Target, a PadR-family transcription regulator from Bacillota: MYFEGSELMNSQLKKGMLEYCVLATLRTSDSYGYQIIKDTSGVIDLSDSTLYPILKRLEKQEAIESYSVEHNGRLRKYYHLTETGLADIQGFLDDWQQVMTVYDYIKGAN

Starting antibody Fv: VH: QVQLVQSGAEVKKPGASVKVSCKAFGYTSTNYVIHWVRQAPGQGLEWVGWILMNKGQPRYAQKFQGRVTMTRDTSISTAYMELSRLRSDDTAVYYCARSYHQAVRASSSWGQGTMVTVSS VL: DIQMTQSPSSVSASVGDRVTIACQASQYIYYNLNWYQQRPGKAPQLLIYKASLLKSGVPSRFSGSGSGTDFTLTINSLQPEDFATYYCQQSYELRRTFGGGTKLEIK

A model of the two together, with the target as the first chain:
Amino acid sequence: MYFEGSELMNSQLKKGMLEYCVLATLRTSDSYGYQIIKDTSGVIDLSDSTLYPILKRLEKQEAIESYSVEHNGRLRKYYHLTETGLADIQGFLDDWQQVMTVYDYIKGAN
Amino acid sequence: QVQLVQSGAEVKKPGASVKVSCKAFGYTSTNYVIHWVRQAPGQGLEWVGWILMNKGQPRYAQKFQGRVTMTRDTSISTAYMELSRLRSDDTAVYYCARSYHQAVRASSSWGQGTMVTVSS
Amino acid sequence: DIQMTQSPSSVSASVGDRVTIACQASQYIYYNLNWYQQRPGKAPQLLIYKASLLKSGVPSRFSGSGSGTDFTLTINSLQPEDFATYYCQQSYELRRTFGGGTKLEIK
Repeated sequence: MYFEGSELMNSQLKKGMLEYCVLATLRTSDSYGYQIIKDTSGVIDLSDSTLYPILKRLEKQEAIESYSVEHNGRLRKYYHLTETGLADIQGFLDDWQQVMTVYDYIKGAN
Repeated sequence: QVQLVQSGAEVKKPGASVKVSCKAFGYTSTNYVIHWVRQAPGQGLEWVGWILMNKGQPRYAQKFQGRVTMTRDTSISTAYMELSRLRSDDTAVYYCARSYHQAVRASSSWGQGTMVTVSS
Repeated sequence: DIQMTQSPSSVSASVGDRVTIACQASQYIYYNLNWYQQRPGKAPQLLIYKASLLKSGVPSRFSGSGSGTDFTLTINSLQPEDFATYYCQQSYELRRTFGGGTKLEIK
């Protein structure tokens, strides 16, 4: 009984990576839910049910902020990356360097 | 509008340390970043580092790693930059700066600058 | 670190002239570029953020353009108060970097 492809990654590691993918997308420009899903689709698959809890958590952490824009009588909720969110991205990138050091040790490389 | 007021000018000898303060007044929360930028006489702007005020987590330019320490005291809305093992080429005006709006990510509020002179 | 290359390092111009200052990033930074003006003896002041958006109170003769790696600050119809040094800065990363500056001098 062997799992192939879909279960190679720890769910906690994957969840953390999804949040940083969302932050990275917002680093380029402000965006909204549908556009975030579309922009991340080349790296990860996000659904509304996965994305909006992430956005709520990031907003609570003040890594992002939201605002509403009116289009033809409808409100669309936009998000923008804060300085705190930029700092969180940098922290992830810094930590990833340590992950690669551990990876090399496990692999047996110098 | 946030106003940033820095400590006064310092004259130091090589090998000494200097600690510059930057106090924020006006609309403030603890959820912001203070950047430190220096400018040697007749030279351009050089980024020294930043500190998250709410988390106290700093990041430094590679050039200053091991010689600079950035701290803060959120109770008085004050950030600090300490530079050790001073050299004559550390002579500069040191500015603190804050983002215009956290989401804009631009330094719209600058302190008046603190001249640090390193001479034997 | 993201290197920012500014050109020219200095320019001489007359009141009423149009001046263009270039800034190039060593990697793709999208629209994450700011422009600052520094008058002698003063702290820098923000002019433009997100490549093209003017800070409130900045005269409309200032404009910014570009994205990705190549950016331009344009000053139309120079005024006496515009003779200063101009710096670009990337804000794509929290670790900010500045261009080397462009000193704008009266001819």

The site spans target residues Arg27 to Asp30, Lys60 to Tyr67 and His80 to Asp94, an acidic surface of helices, strands and loops. Antibody residues are marked heavy or light, unmarked residues belong to the target, and numbering is sequential along each chain. All structures and outcomes are computational predictions, assessed at the interface, rather than measurements. Each candidate is built on and compared with the parent, the best design so far.

The first candidate carries heavy Y100D/H101K in CDR-H3, where the tyrosine has no steady contact and the histidine grazes Glu65. The pair is predicted to be helpful and is kept. Heavy Lys101 packs against Glu65, heavy Asp100 makes no lasting contact, and heavy Ser29 gains a hydrogen bond to Glu62. Lysine may suit the acidic surroundings, but neither change is tested alone.

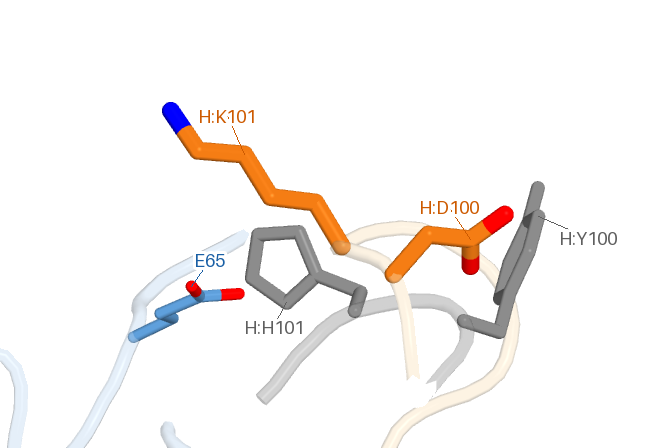
Heavy Y100D/H101K near Glu65, with the old binder laid onto the new pose, old side chains gray, new ones orange and target residues blue. In every panel, a dashed line is a polar contact in that particular model; some don't hold up in repeat predictions, and the text doesn't count them.

Light N32H replaces an asparagine that hydrogen-bonds to the Thr28 backbone. Predicted to be helpful, it joins the parent. The histidine bonds to the backbones of both Arg27 and Thr28 and rests against Thr28, so the ring probably adds packing while preserving polar contact.

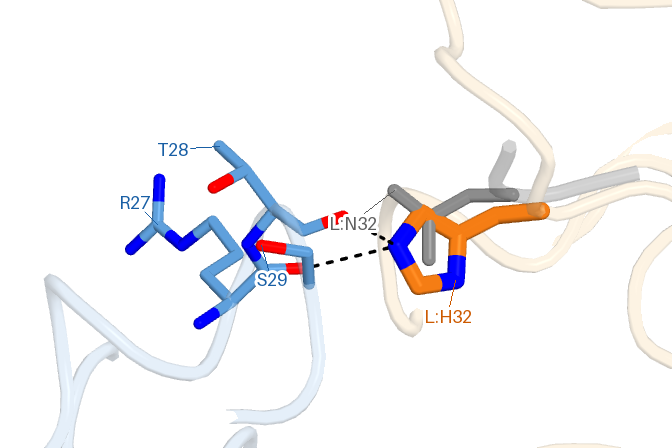
Light N32H beside Arg27, Thr28 and Ser29.

Heavy S29T with light Y30D alters a serine bonded to Glu62 and a tyrosine lying against Thr28. The combination is predicted to be harmful and is dropped. Light Asp30 bonds to target Ser29, but heavy Thr29 only brushes Glu62. Losing either the serine's bond or the aromatic packing could be responsible.

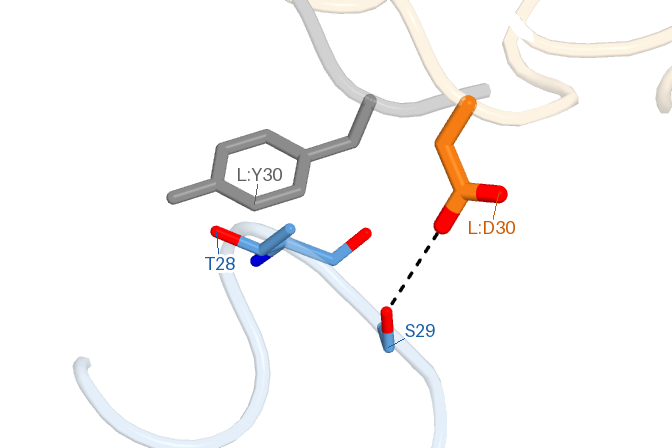
Light Y30D beside target Thr28 and Ser29.

Heavy L52R replaces a leucine packed against Thr84 and Ala87. It is predicted to be neutral, and the parent stays. Arginine retains Ala87 and forms a salt bridge with Asp88, perhaps only offsetting the lost packing on Thr84.

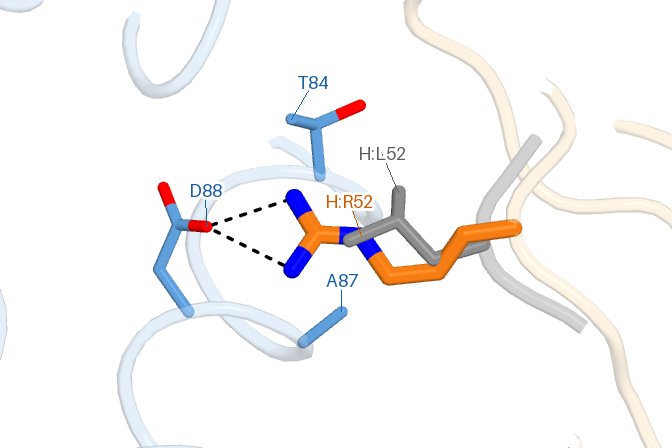
Heavy L52R with Thr84, Ala87 and Asp88.

Heavy V104G with light R96K changes a valine resting on His80 and an arginine paired with Glu83. This candidate is predicted to be helpful and becomes the parent. Light Lys96 keeps the salt bridge, while heavy Gly104 only skims Glu65 and His80. Heavy Gln102 gains hydrogen bonds with Glu65 and the Ser66 backbone. Glycine may let the loop settle along this strand, although the two changes cannot be separated.

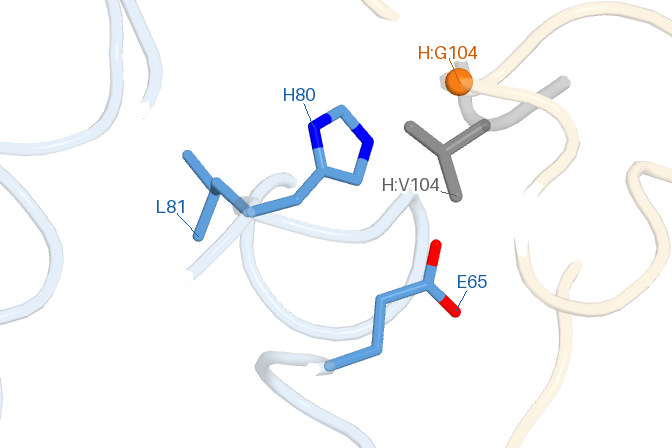
Heavy V104G with Glu65, His80 and Leu81.

In heavy K101G with light Y31F, the lysine being replaced now only grazes Glu62 and Glu65, while the tyrosine touches target Ser29 and hydrogen-bonds to Asp30. The pair is predicted to be harmful. Heavy Gly101 makes a backbone bond to His80, but light Phe31 has no stable contact and heavy Gln102 releases the strand. The missing hydroxyl or a looser CDR-H3 could explain this.

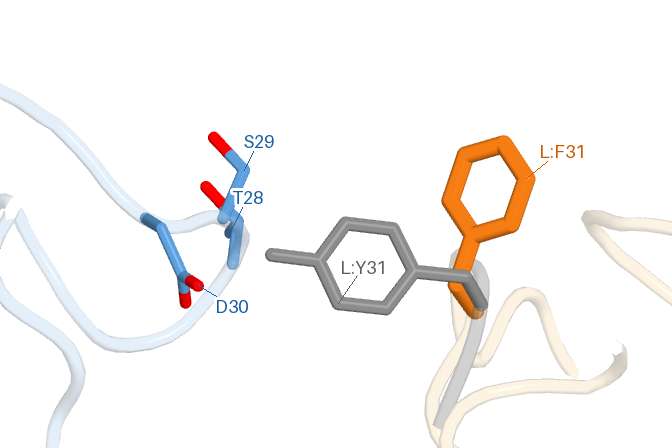
Light Y31F with target Thr28, Ser29 and Asp30.

Heavy K101R changes the same lysine at the edge of Glu62 and Glu65. The change is predicted to be harmless but is not retained. Arginine forms a salt bridge with Glu62, whose benefit may be cancelled by the cost of shedding water.

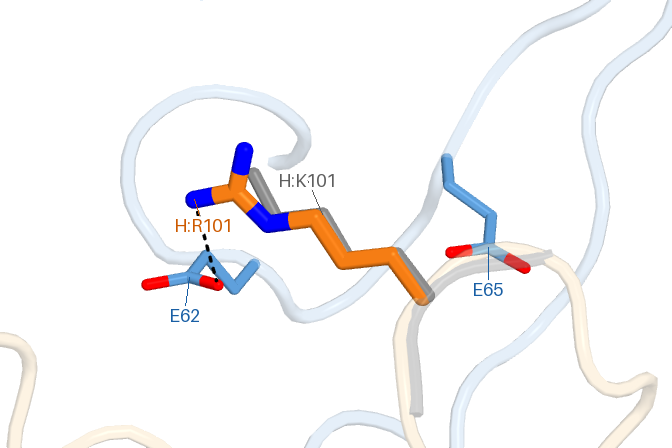
Heavy K101R with Glu62 and Glu65.

Heavy S99Y with light L94F replaces a serine against Glu83 and a leucine against Glu83, Leu86 and Ala87. Together they are predicted to be very harmful. Heavy Tyr99 contacts Thr82 and Glu83, light Phe94 contacts Leu86 and Gln90, and heavy Arg105 loses its bond to the Leu81 backbone. One or both rings probably crowd the center of the interface.

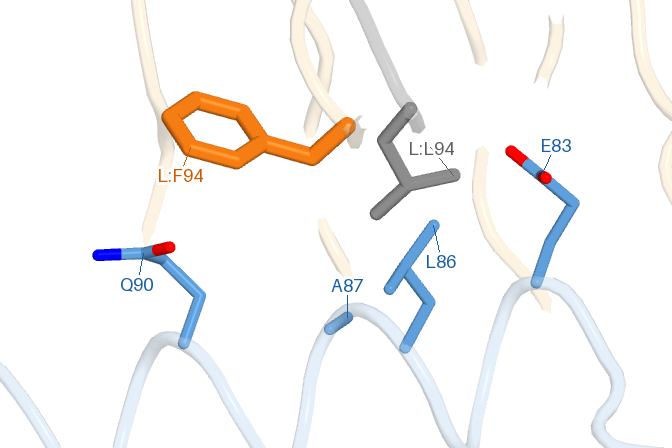
Light L94F with Glu83, Leu86, Ala87 and Gln90.

Heavy R59H/R105H exchanges two arginines. The first pairs with Asp94, and the second bonds to the Leu81 backbone while lying across Thr82, Glu83 and Leu86. This candidate is predicted to be strongly harmful. Its complex cannot be modelled reliably, so the new contacts are unknown. Histidine, shorter and mostly uncharged, plausibly cannot fill one or both roles.

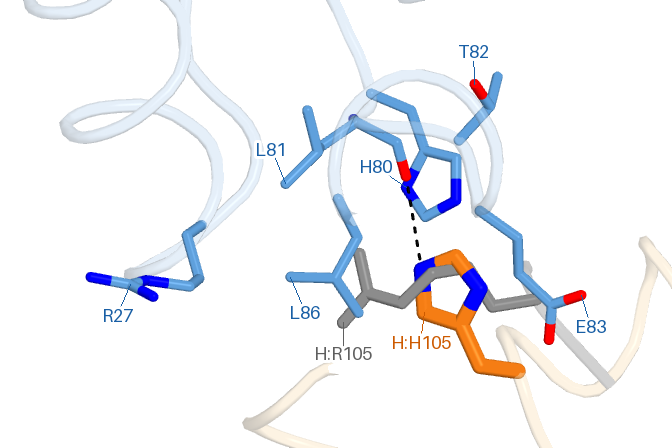
Heavy R105H with Arg27, His80 to Glu83, and Leu86.

Heavy Q102S shortens a glutamine that packs against Glu65, bonds to it through its own backbone, and reaches the Ser66 backbone. The predicted effect is neutral, leaving the parent in place. Serine keeps only the backbone bond to Glu65, suggesting that the longer side chain contributes little.

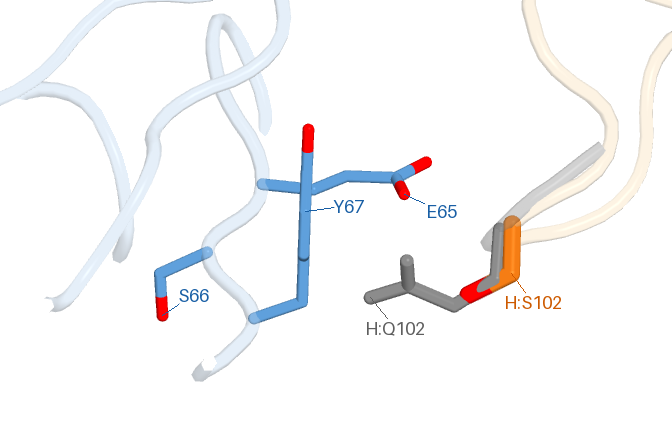
Heavy Q102S along Glu65, Ser66 and Tyr67.

Heavy N31Y replaces an asparagine that sits against Gln61 and Glu62 and hydrogen-bonds to Thr84 and the Gln61 backbone. It is predicted to be harmless, with no gain to carry forward. Tyrosine loses the Gln61 bond but covers all three residues and keeps its backbone bond to Thr84, apparently an even trade.

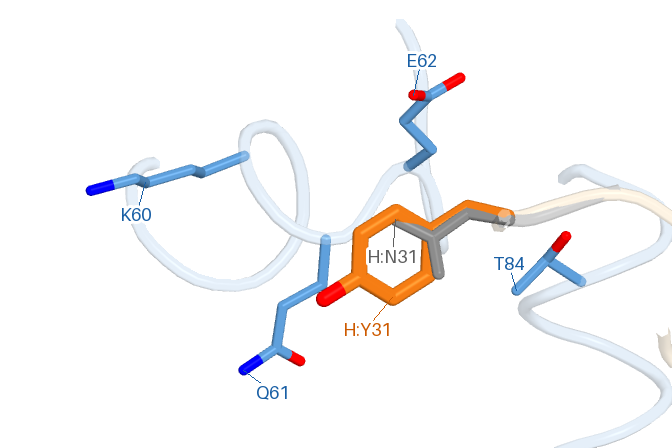
Heavy N31Y with Lys60, Gln61, Glu62 and Thr84.

Light Y31G/Y92L removes two rings, the first contacting target Ser29 and Asp30 and the second Thr28. The pair is predicted to be neutral and is not kept. Light Gly31 has no steady partner, while light Leu92 and light His32 both pack against Thr28. Light Tyr31 thus seems dispensable, which hints that heavy K101G contributed to the earlier loss alongside light Y31F.

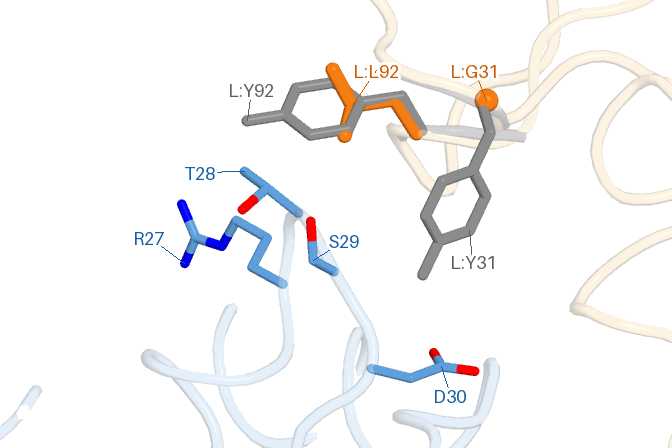
Light Y31G/Y92L along Arg27 to Asp30.

Heavy V33N puts an amide in place of a valine packed against Glu83. It is predicted to be very harmful. Asparagine scarcely reaches Glu83 and Thr84, and neighboring CDR-H1 residues lose hydrogen bonds to Glu62 and Thr84. The valine's packing probably helps seat the whole loop.

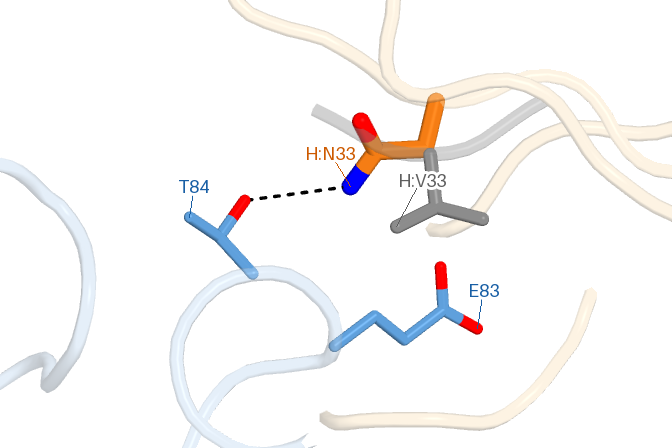
Heavy V33N beside Glu83 and Thr84.

Heavy S29N/N31S swaps the serine bonded to Glu62 and the asparagine contacting Gln61, Glu62 and Thr84. The swap is predicted to be harmless, and the parent stands. Hydrogen bonds to all three target residues persist, so either small polar side chain appears to serve.

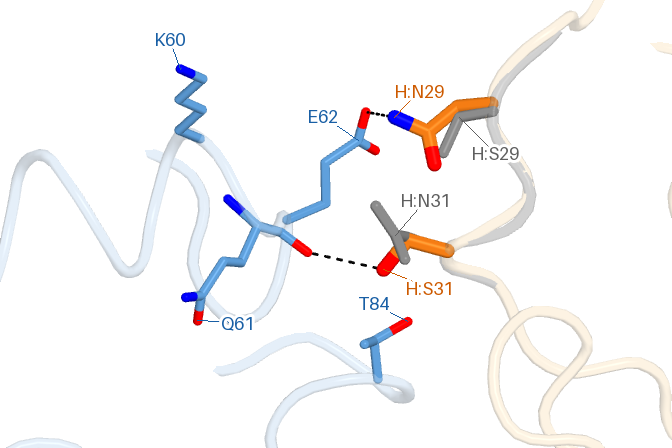
Heavy S29N/N31S with Lys60, Gln61, Glu62 and Thr84.

Heavy V33I with light Y31G changes the valine on Glu83 and the tyrosine at target Ser29 and Asp30. This candidate is predicted to be neutral and is not adopted. Light Gly31 gives up the tyrosine's contacts, while heavy Ile33 stays against Glu83, probably because it shares valine's branched, nonpolar shape.

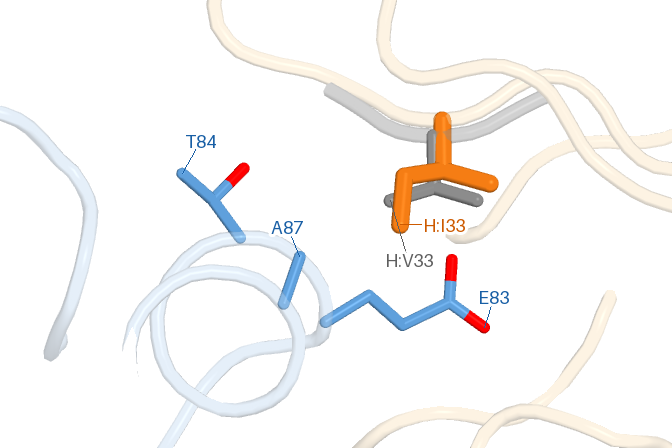
Heavy V33I with Glu83, Thr84 and Ala87.

Heavy V33I/R105F alters that valine on Glu83 and the arginine spanning Leu81, Thr82, Glu83 and Leu86. The result is predicted to be severely harmful. Both new side chains maintain packing, but phenylalanine cannot donate the bond to Leu81, and heavy Gln102 loses Glu65. Because isoleucine is tolerated in the preceding candidate, loss of the arginine's bond or charge is the likelier cause.

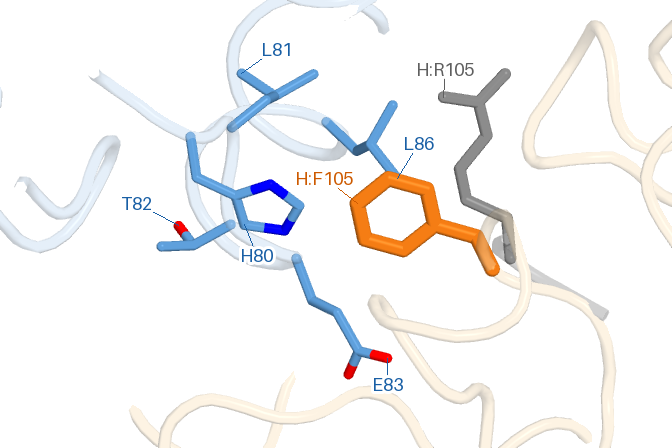
Heavy R105F with His80 to Glu83 and Leu86, the old binder laid onto the new pose.

Heavy V33Q replaces the valine against Glu83 with a longer amide. It is predicted to be strongly harmful. Glutamine touches Glu83 and bonds to Thr84, yet heavy Tyr27 loses its bond to Glu62 and heavy Asn31 its bonds to Gln61 and Thr84. As with asparagine, a polar side chain here seems to unsettle CDR-H1.

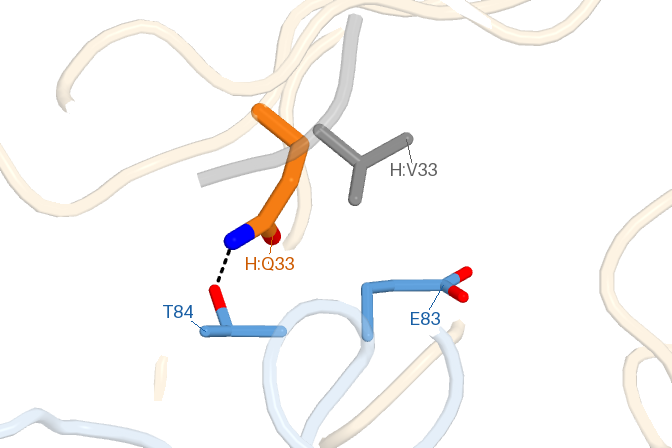
Heavy V33Q beside Glu83 and Thr84.

The best design combines heavy Y100D/H101K/V104G with light N32H/R96K. It is predicted to be far better than the start, and its interface is modelled with confidence.

Final Fv: VH: QVQLVQSGAEVKKPGASVKVSCKAFGYTSTNYVIHWVRQAPGQGLEWVGWILMNKGQPRYAQKFQGRVTMTRDTSISTAYMELSRLRSDDTAVYYCARSDKQAGRASSSWGQGTMVTVSS VL: DIQMTQSPSSVSASVGDRVTIACQASQYIYYHLNWYQQRPGKAPQLLIYKASLLKSGVPSRFSGSGSGTDFTLTINSLQPEDFATYYCQQSYELRKTFGGGTKLEIK

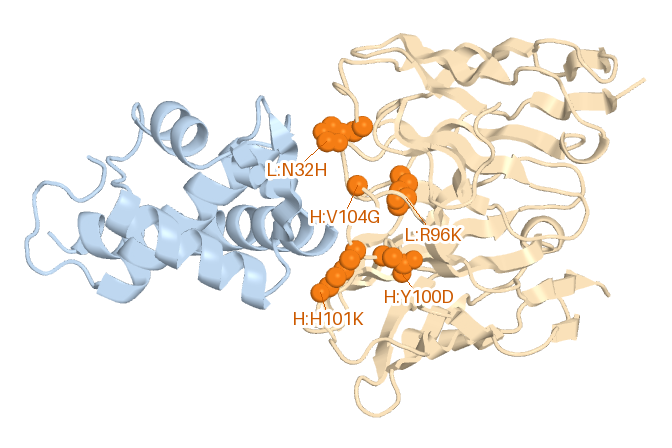
The final complex, with the target pale blue, the binder pale orange and side chains that differ from the start as orange spheres.

The predictions favor a close fit around Glu83 and its helix. This calls for a branched nonpolar residue at heavy 33, valine or isoleucine, and probably arginine at heavy 105 to reach the Leu81 backbone. Heavy Ser99 and light Leu94 complete the packing, and light Lys96 pairs with Glu83. Farther out, the predictions favor histidine at light 32 beside Thr28 and an intact set of CDR-H1 hydrogen bonds to Glu62 and Thr84. The best design also pairs heavy Lys55, heavy Arg59 and light Lys50 with Asp88, Asp94 and Asp30, although extra salt bridges from heavy 52 or 101 bring no predicted gain.

Heavy 31 and 102 and light 31 and 92 appear to allow variation. The predictions disfavor amides at heavy 33, aromatic rings placed together at heavy 99 and light 94, and the combinations that remove heavy Arg105. Less strongly, they disfavor heavy S29T with light Y30D, and heavy K101G with light Y31F.